Designing a minibinder against an HNH/ENDO VII family nuclease

The target is an HNH/ENDO VII family nuclease from Lachnospiraceae.

Target sequence: MCLAYQSGTSSELKVIGTYDNNNYFTRAVEFNAGSEGTGFTYKVYQRNDIDWNIVRTTGAKKGRGLTNAQAAEKYGLAPILNDGYVATLHHSQQRSVGPLFEASTRYHNISNAKKGPLHPYKGQLNPFNPMDSNTRGLFQKVDSIEYWKARGRDAMKGVQ

Starting binder sequence: MSLSMEEIEAIALRLFARVAEYLGDPDPDAIRRFREALRRANDEELAIMYFYYADRLERLEEQQ

In silico complex, binder last:
């Protein structure tokens, strides 16, 4: 019998879209980190090329010696990608409710909230500003960690 | 492979233009930055721009 309910308030990733395998992002999920997080529900575009079985030798000390799947599931650590860089959830809009992307930390310039190509409109078209330091801090401390824990649980079940 | 980098770039630009039909033209610096980003984008960055503007357009059309 599965004991997943013992993880408390962690959210599960609900698939809300799938895309042809020749796309860079092949799945979209809905995610909410629960009451301790920002409270926002996110759409996250997921890549299908994460090697969840690679054993970590870099990054946070607590994740070293674990696989990507184990480190994510246990500690909410984002996976090390095939390019050797750690994944991140890129904000694609100034709003916290806009889509997020599983991106390499190597290539994050397009996410710049003020000057990036994804933010051509200001103020009137963005009712939130994700650059609020408190909200950004909470996203980093809670939402992102809970996302990667949920992603890691899926990976332990064999979900790419 | 059905679409080249050039084809995806062209589609991303058209999606940007379609969004602009709903929201009005962005400032000239934003247009320039978008075109620059397309020219310099790797596969991941281009995919993000493509999916972002496709998602944006879908949301705007749903609001009609």
């Amino acid at each position: 019998m599965c004991l997943a309910y013992q993880s408390g308030t962690s959210s599960e990733l609900k698939v809300i879209g799938t895309y042809d395998n020749n796309n860079y992002f092949t799945r979209a999920v809905e995610f909410n980190a629960g009451s301790e997080g920002t409270g926002f529900t996110y759409k996250v575009y997921q890549r299908n090329d994460i090697d969840w079985n690679i054993v970590r030798t870099t990054g946070a000390k607590k994740g070293r010696g674990l696989t990507n799947a184990q480190a994510a599931e246990k500690y909410g650590l984002a996976p090390i990608l095939n390019d050797g860089y750690v994944a991140t959830l890129h904000h694609s809009q100034q709003r916290s409710v806009g889509p997020l992307f599983e991106a390499s930390t190597r290539y994050h310039n397009i996410s710049n909230a003020k000057k990036g190509p994804l933010h051509p409109y200001k103020g009137q078209l963005n009712p939130f500003n994700p650059m609020d330091s408190n909200t950004r801090g909470l996203f980093q401390k809670v939402d992102s960690i809970e996302y990667w824990k949920a992603r890691g649980r899926d990976a332990m079940k064999g979900v790419q | 492979m059905s679409l080249s980098m050039e084809e995806i770039e062209a589609i991303a630009l058209r999606l940007f233009a379609r969004v602009a039909e709903y929201l009005g033209d962005p400032d000239p610096d934003a247009i320039r930055r978008f075109r620059e980003a397309l020219r310099r984008a790797n596969d991941e960055e281009l995919a993000i721009m493509y999916f972002y503007y496709a998602d944006r357009l879908e949301r705007l059309e749903e609001q009609q």

All structures and changes in binding described here are computational predictions, not measurements.

What does Phe34→Asn/Glu45→Val do to the starting design, the first parent?

Result: The variant scores far below the parent. Binder Phe34 rests on target Pro117, and binder Glu45 on target Tyr107 and Ile110. In the shifted pose, the asparagine meets target Pro120 instead and the shorter valine only grazes target Tyr107 and Ser111. Looser packing is a plausible cause.

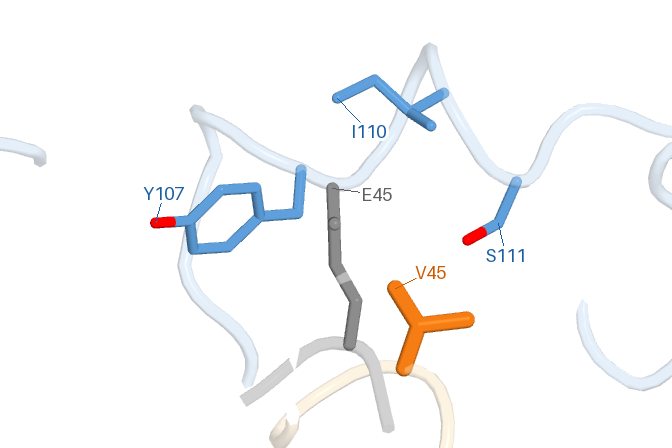
Glu45→Val, with the old side chain gray, the new one orange and target Tyr107, Ile110 and Ser111 blue. Here and below, any dashes link polar atoms that lie close in one sampled model; a bond that most other predictions lack is treated as absent in the text.

How does Ser2→Arg/Ala30→Leu/Asp43→Glu/Tyr53→Trp fare?

Result: It scores above the parent and replaces it. The pose shifts, and binder Arg2 and Glu43 both hydrogen-bond to target Asn23, while binder Leu3 pairs its backbone with that of target Asn21. Binder Leu30 and Trp53 reach target Tyr121, though the old tyrosine's bond to the backbone of target Pro117 goes. The larger side chains may secure both target loops, but none can be credited alone.

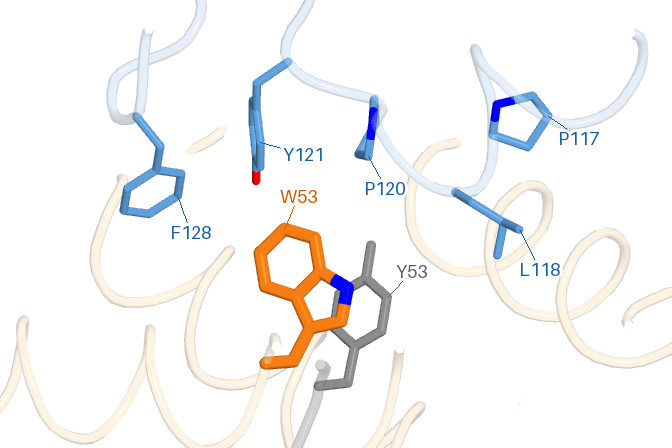
Tyr53→Trp beside target Pro117, Pro120, Tyr121 and Phe128.

What follows from Leu3→Phe/Leu30→Phe/Arg56→Lys?

Result: This step scores far below the parent. Binder residue 3 lets go of target Asn21, and the lysine keeps the arginine's contact with target Phe128 but not its hydrogen bond to target Ser96. Binder Phe30 trades target Tyr121 for Pro117 and His119, which apparently does not compensate.

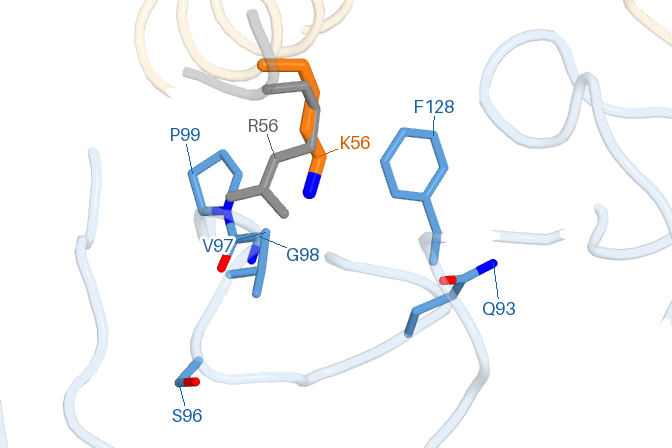
Arg56→Lys with target Gln93, Ser96 and Phe128.

What happens with Glu44→Asp/Glu45→Trp/Asp55→Met?

Result: The design scores far below the parent and cannot be placed reliably on the target. In the parent, binder Glu44 and Asp55 form salt bridges with target Arg47 and Lys43, respectively. Shortening one acid and removing the other could break both, but the new contacts are unknown.

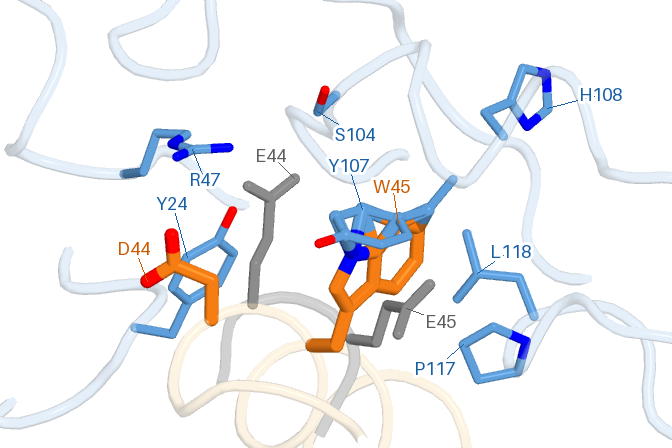
Glu44→Asp/Glu45→Trp near target Tyr24, Arg47, Ser104 and Tyr107.

Where does Phe16→Met/Ala47→Thr land?

Result: It scores far below the parent. The methionine loses the phenylalanine's hold on target Pro120. The threonine still touches target Phe25, but binder Tyr50 loses its hydrogen bond to target Asn21. The missing ring, or a branched side chain in an alanine-sized space, could be responsible.

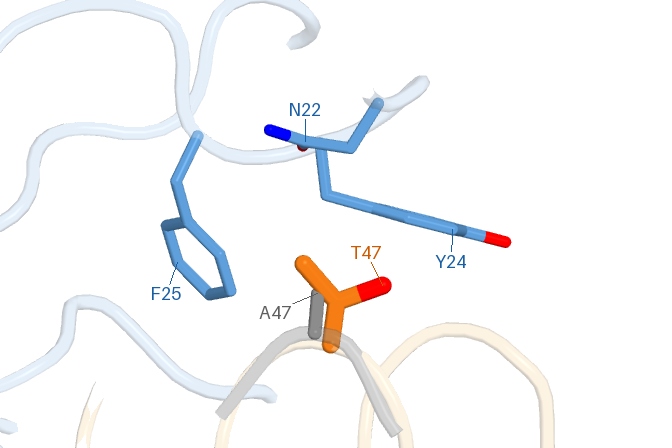
Ala47→Thr beside target Asn22, Tyr24 and Phe25.

What is the effect of Phe34→Leu/Phe51→Val/Asp55→Glu?

Result: The variant scores far below the parent, and its binding position is uncertain. In the parent, binder Phe51 nestles among the rings of target Tyr19, Phe25, Tyr45 and Phe101, a site valine is probably too small to fill. The other substitutions may also disturb contacts with target Leu118 and Lys43.

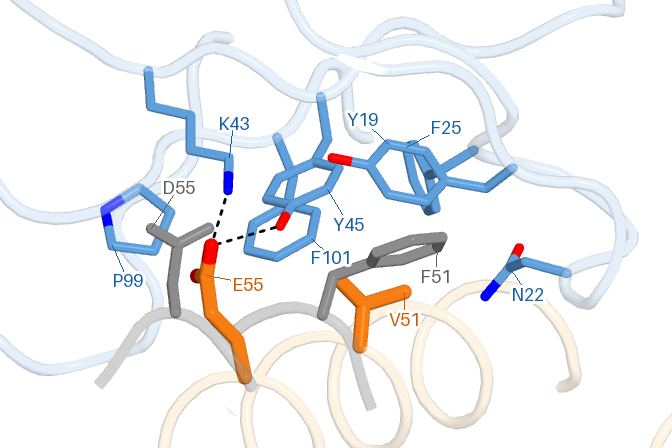
Phe51→Val/Asp55→Glu among target Tyr19, Phe25, Lys43, Tyr45 and Phe101.

How does Leu38→Val/Ala41→Asp/Arg56→Tyr compare?

Result: These substitutions score far below the parent. Binder residue 38 loses target Leu118, binder residue 56 loses target Ser96 and Phe128, and binder residue 41 has no lasting contact in either form. The binder also shifts and gives up hydrogen bonds to target Asn21 and Asn23, so the cost is probably spread widely.

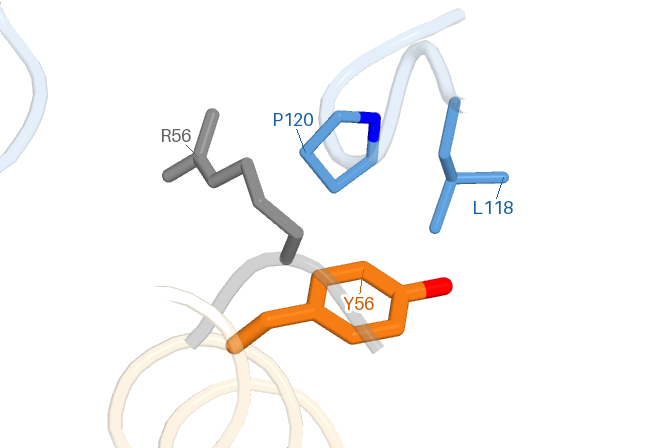
Arg56→Tyr with target Leu118 and Pro120, the old binder overlaid on the new pose.

What comes of Ile48→Gly/Phe51→Met/Arg56→Leu/Arg59→Ile?

Result: The step scores far below the parent and yields no dependable pose. In the parent, binder Ile48 and Phe51 both cover target Phe25 and Phe101, while the arginines hydrogen-bond to target Ser96 and the backbone of target Val97. The replacements likely strip away both kinds of contact, and glycine may weaken the helix.

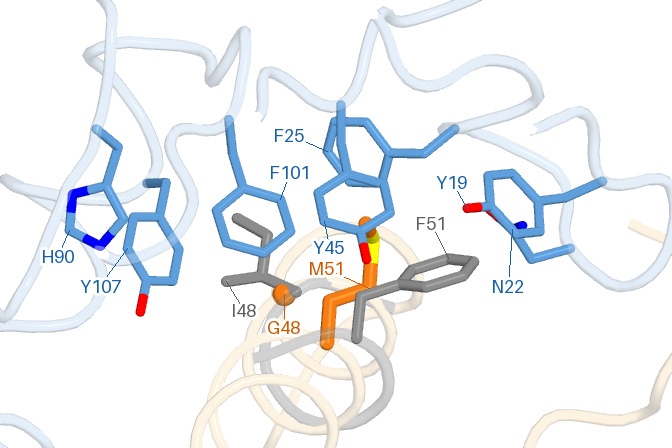
Ile48→Gly/Phe51→Met overlaid on the parent's pose, with target Tyr19, Phe25, Tyr45 and Phe101.

What does Glu45→Val/Phe51→Tyr do?

Result: It scores far below the parent, which the contacts do not readily explain. The valine sits more firmly on target Tyr107, and the tyrosine adds hydrogen bonds to target Asn21 and Asn22. However, binder residue 51 loses target Phe25, and binder Trp53 loses target Tyr121. The cost of burying a hydroxyl may outweigh its new bonds.

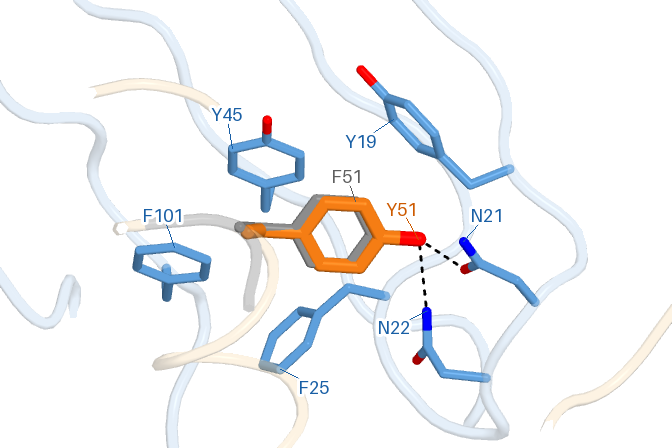
Phe51→Tyr among target Tyr19, Asn21, Asn22, Phe25, Tyr45 and Phe101.

And Arg2→Thr/Phe34→Trp/Glu43→Thr/Arg56→Tyr?

Result: This design scores far below the parent. The threonines appear too short to keep the hydrogen bonds to target Asn23. As the pose moves, binder residue 34 leaves target Leu118 and binder residue 56 leaves target Ser96 and Phe128, with neither new ring finding a stable partner.

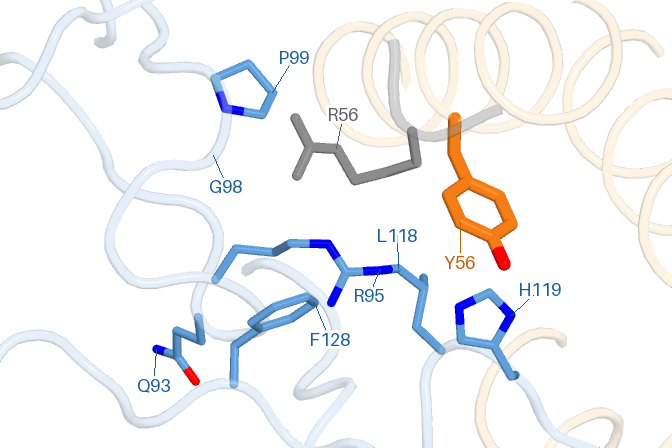
Arg56→Tyr with target Gln93, Arg95 and Phe128.

How does the design respond to Leu3→Tyr/Asp55→Trp?

Result: It scores below the parent. The tyrosine preserves the backbone bond to target Asn21. The tryptophan lies against target Gly98 and Pro99 but forfeits the aspartate's salt bridge to target Lys43 and hydrogen bond to target Tyr45, a likely source of the decline.

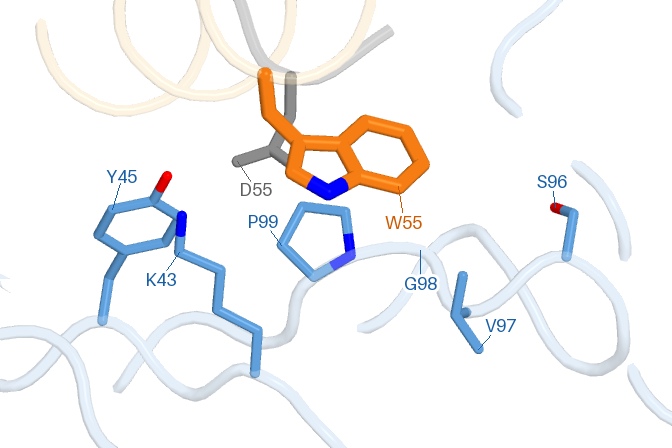
Asp55→Trp beside target Lys43, Tyr45, Gly98 and Pro99.

What happens with Asp25→Glu/Ala37→Gly/Arg59→Glu?

Result: The variant scores above the parent and is carried forward. Binder residue 59 exchanges a hydrogen bond to the backbone of target Val97 for a salt bridge with target Arg95, and binder Tyr52 gains target Gln93 and Arg95. The glycine only brushes target Pro117 and Leu118, where alanine rested, and binder residue 25 loses its faint touch on target Tyr121. Better charge matching is a plausible explanation, though it is not tested alone.

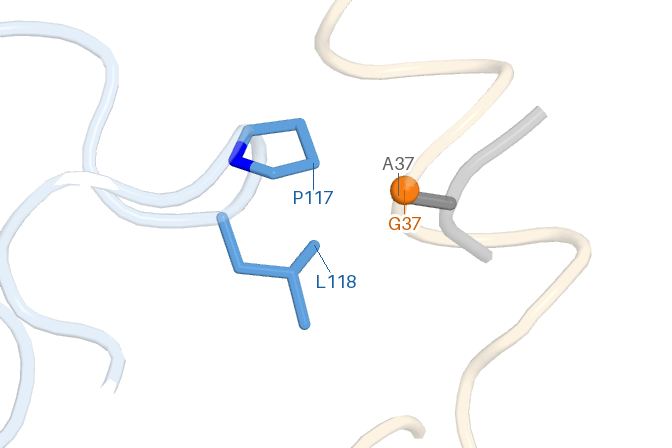
Ala37→Gly beside target Pro117 and Leu118.

Where does Leu30→Lys/Glu44→Tyr land?

Result: The pair scores far below the parent. The tyrosine hydrogen-bonds to target Arg47, but the glutamate's salt bridge there and its bond to the backbone of target Ser104 are gone. The lysine still meets target Pro120 and Tyr121, though its charge may suit those rings less well than leucine does.

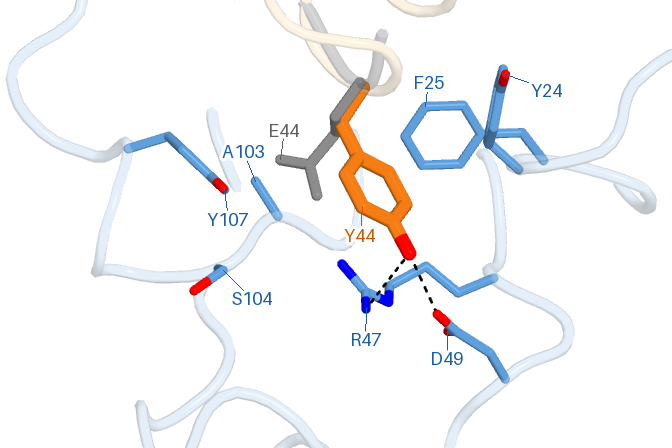
Glu44→Tyr among target Tyr24, Phe25, Arg47, Ser104 and Tyr107.

What follows from Met1→Phe/Leu30→Lys/Phe51→Trp?

Result: This step scores far below the parent. The tryptophan stays in the aromatic site but loses target Phe25 and Asn22, suggesting that it is too large to sit as phenylalanine does. Binder residue 1 also loses its backbone bond to target Asp20, and the lysine holds target Tyr121 but not Pro120.

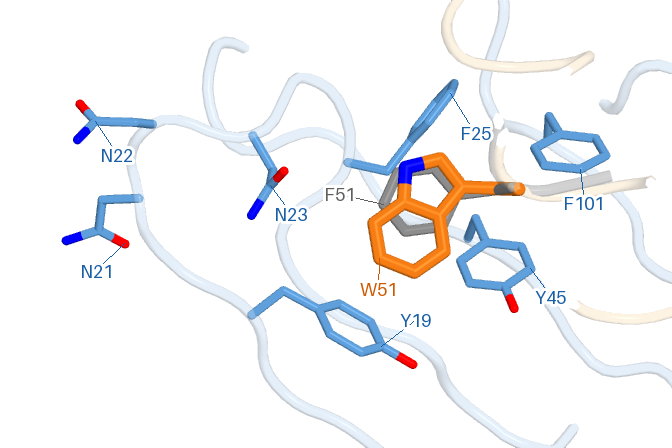
Phe51→Trp among target Tyr19, Asn23, Phe25, Tyr45 and Phe101.

How does Arg33→Gln/Glu43→Leu/Tyr52→Ile/Asp55→Asn fare?

Result: It scores far below the parent. The leucine cannot keep the hydrogen bond to target Asn23, and the asparagine reduces the salt bridge with target Lys43 to a hydrogen bond. In the altered pose, binder residue 52 swaps target Ser92, Gln93, Arg95 and Pro99 for Pro127 and Phe128, while binder residue 33 stays marginal. Several losses probably add up.

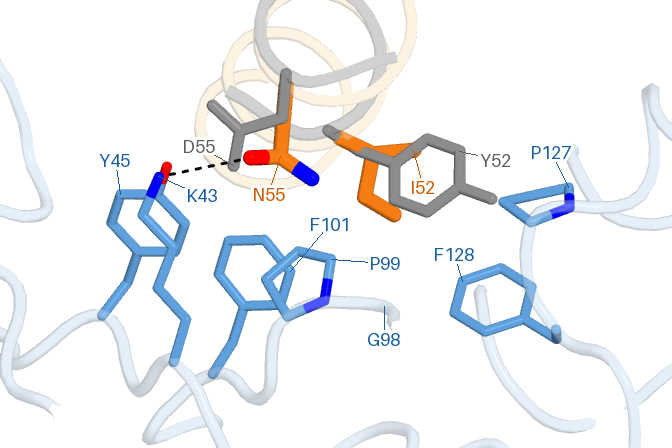
Tyr52→Ile/Asp55→Asn with target Lys43, Tyr45, Pro99, Phe101 and Phe128.

What is the effect of Arg2→His/Gly37→Met/Ala47→Tyr/Arg56→Tyr?

Result: The design scores far below the parent. The methionine reaches target Ile110 and Pro117, and binder Tyr47 bonds to the backbone of target Asn22. Yet the pose shifts, binder residue 2 loses its hydrogen bonds to target Asn22 and Asn23, and binder residue 56 leaves target Arg95 and Phe128. Bulk at formerly small positions may push the binder out of place.

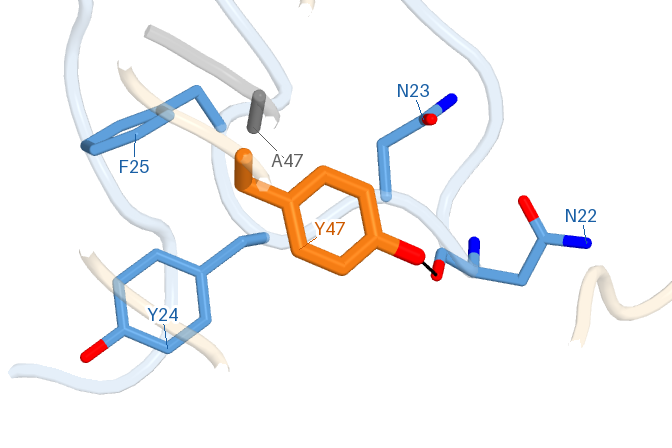
Ala47→Tyr beside target Asn22, Asn23, Tyr24 and Phe25.

What comes of Asn42→Pro/Met49→Gln?

Result: The pair scores above the parent, and this design becomes the new parent. The glutamine keeps the methionine's contact with target Leu118 and adds a hydrogen bond to target Gln93. The proline touches target Ile110 as well as Tyr107, and binder Glu45 gains a bond to target Ser111. The added polar bonds may help, as may a stiffer loop before the binder's third helix.

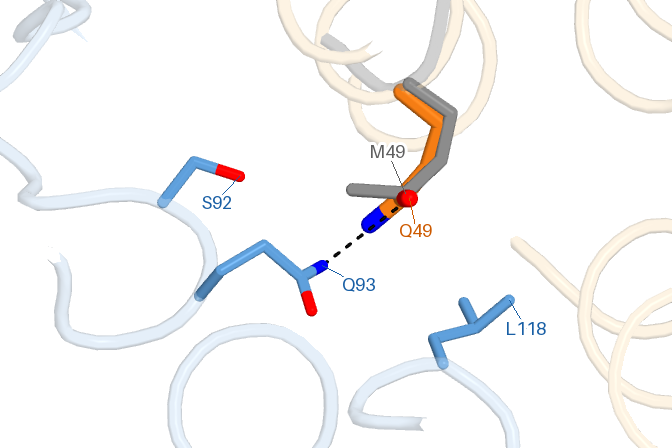
Met49→Gln with target Ser92, Gln93 and Leu118.

What does Ala20→Leu/Ala47→Thr do?

Result: It scores below the parent, though the direct contacts hardly change. Binder residue 20 still skims target Tyr121, and binder residue 47 still lies on target Tyr24 and Phe25. Elsewhere the binder's first helix loses contacts with target Tyr121, Pro127 and Phe128, perhaps nudged by the added bulk.

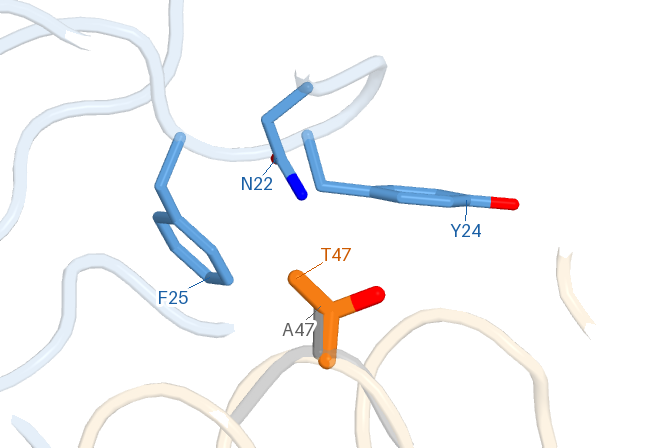
Ala47→Thr with target Asn22, Tyr24 and Phe25.

How does Leu3→Met/Tyr50→Trp compare?

Result: The variant scores below the parent. Binder Leu3 and Tyr50 both hydrogen-bond to target Asn21, and neither replacement stays in contact with the target. Binder Arg2 also loses its bond to target Asn23, suggesting a looser hold on that whole loop.

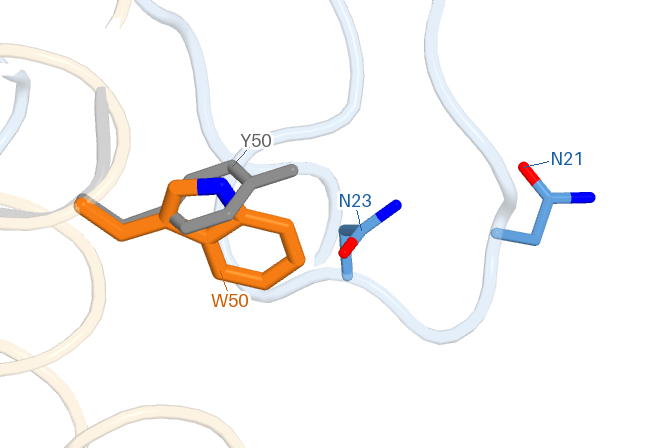
Tyr50→Trp beside target Asn21 and Asn23.

The best design overall carries Ser2→Arg/Asp25→Glu/Ala30→Leu/Ala37→Gly/Asn42→Pro/Asp43→Glu/Met49→Gln/Tyr53→Trp/Arg59→Glu. It scores far above the start, and its interface is predicted with confidence.

Final binder sequence: MRLSMEEIEAIALRLFARVAEYLGEPDPDLIRRFREGLRRAPEEELAIQYFYWADRLEELEEQQ

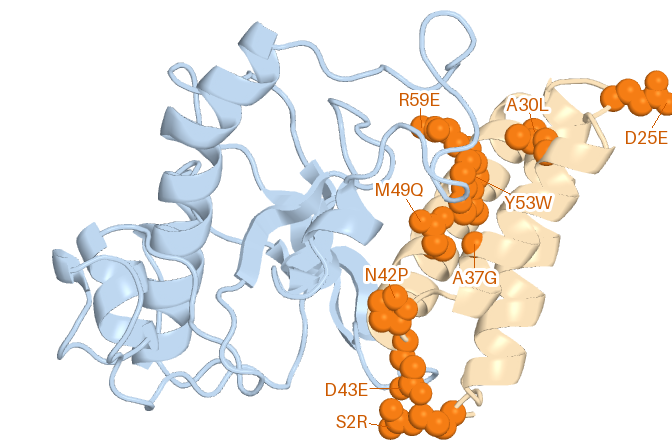
The final complex, with the target pale blue, the binder pale orange and side chains that differ from the start as orange spheres.

What does this target want from a binder? Every step combines substitutions, so preferences at single positions are inferences. The predictions favor a third helix that presents binder Ala47, Ile48 and Phe51 to the aromatic patch around target Phe25 and Phe101. Around this core they favor acids, with binder Glu44, Asp55 and Glu59 pairing with target Arg47, Lys43 and Arg95, respectively.

At the edges, the predictions favor hydrogen bonds from binder Arg2, Glu43, Tyr50 and the Leu3 backbone to the target loop from Asn21 to Tyr24. They also favor binder Gln49 and Tyr52 beside target Gln93, and binder Pro42 against target Tyr107 and Ile110. Hydrophobic binder Phe16, Leu30, Phe34 and Trp53 together cover target Leu118, Pro120 and Tyr121, and the long binder Arg56 reaches target Phe128.

The predictions argue against enlarging binder Ala47, replacing binder Phe51 with anything smaller, larger or more polar, swapping out binder Phe34 or Arg56, and changing the length or charge of binder Glu44 or Asp55. Every design containing such a substitution scores below its parent, even when it gains contacts elsewhere.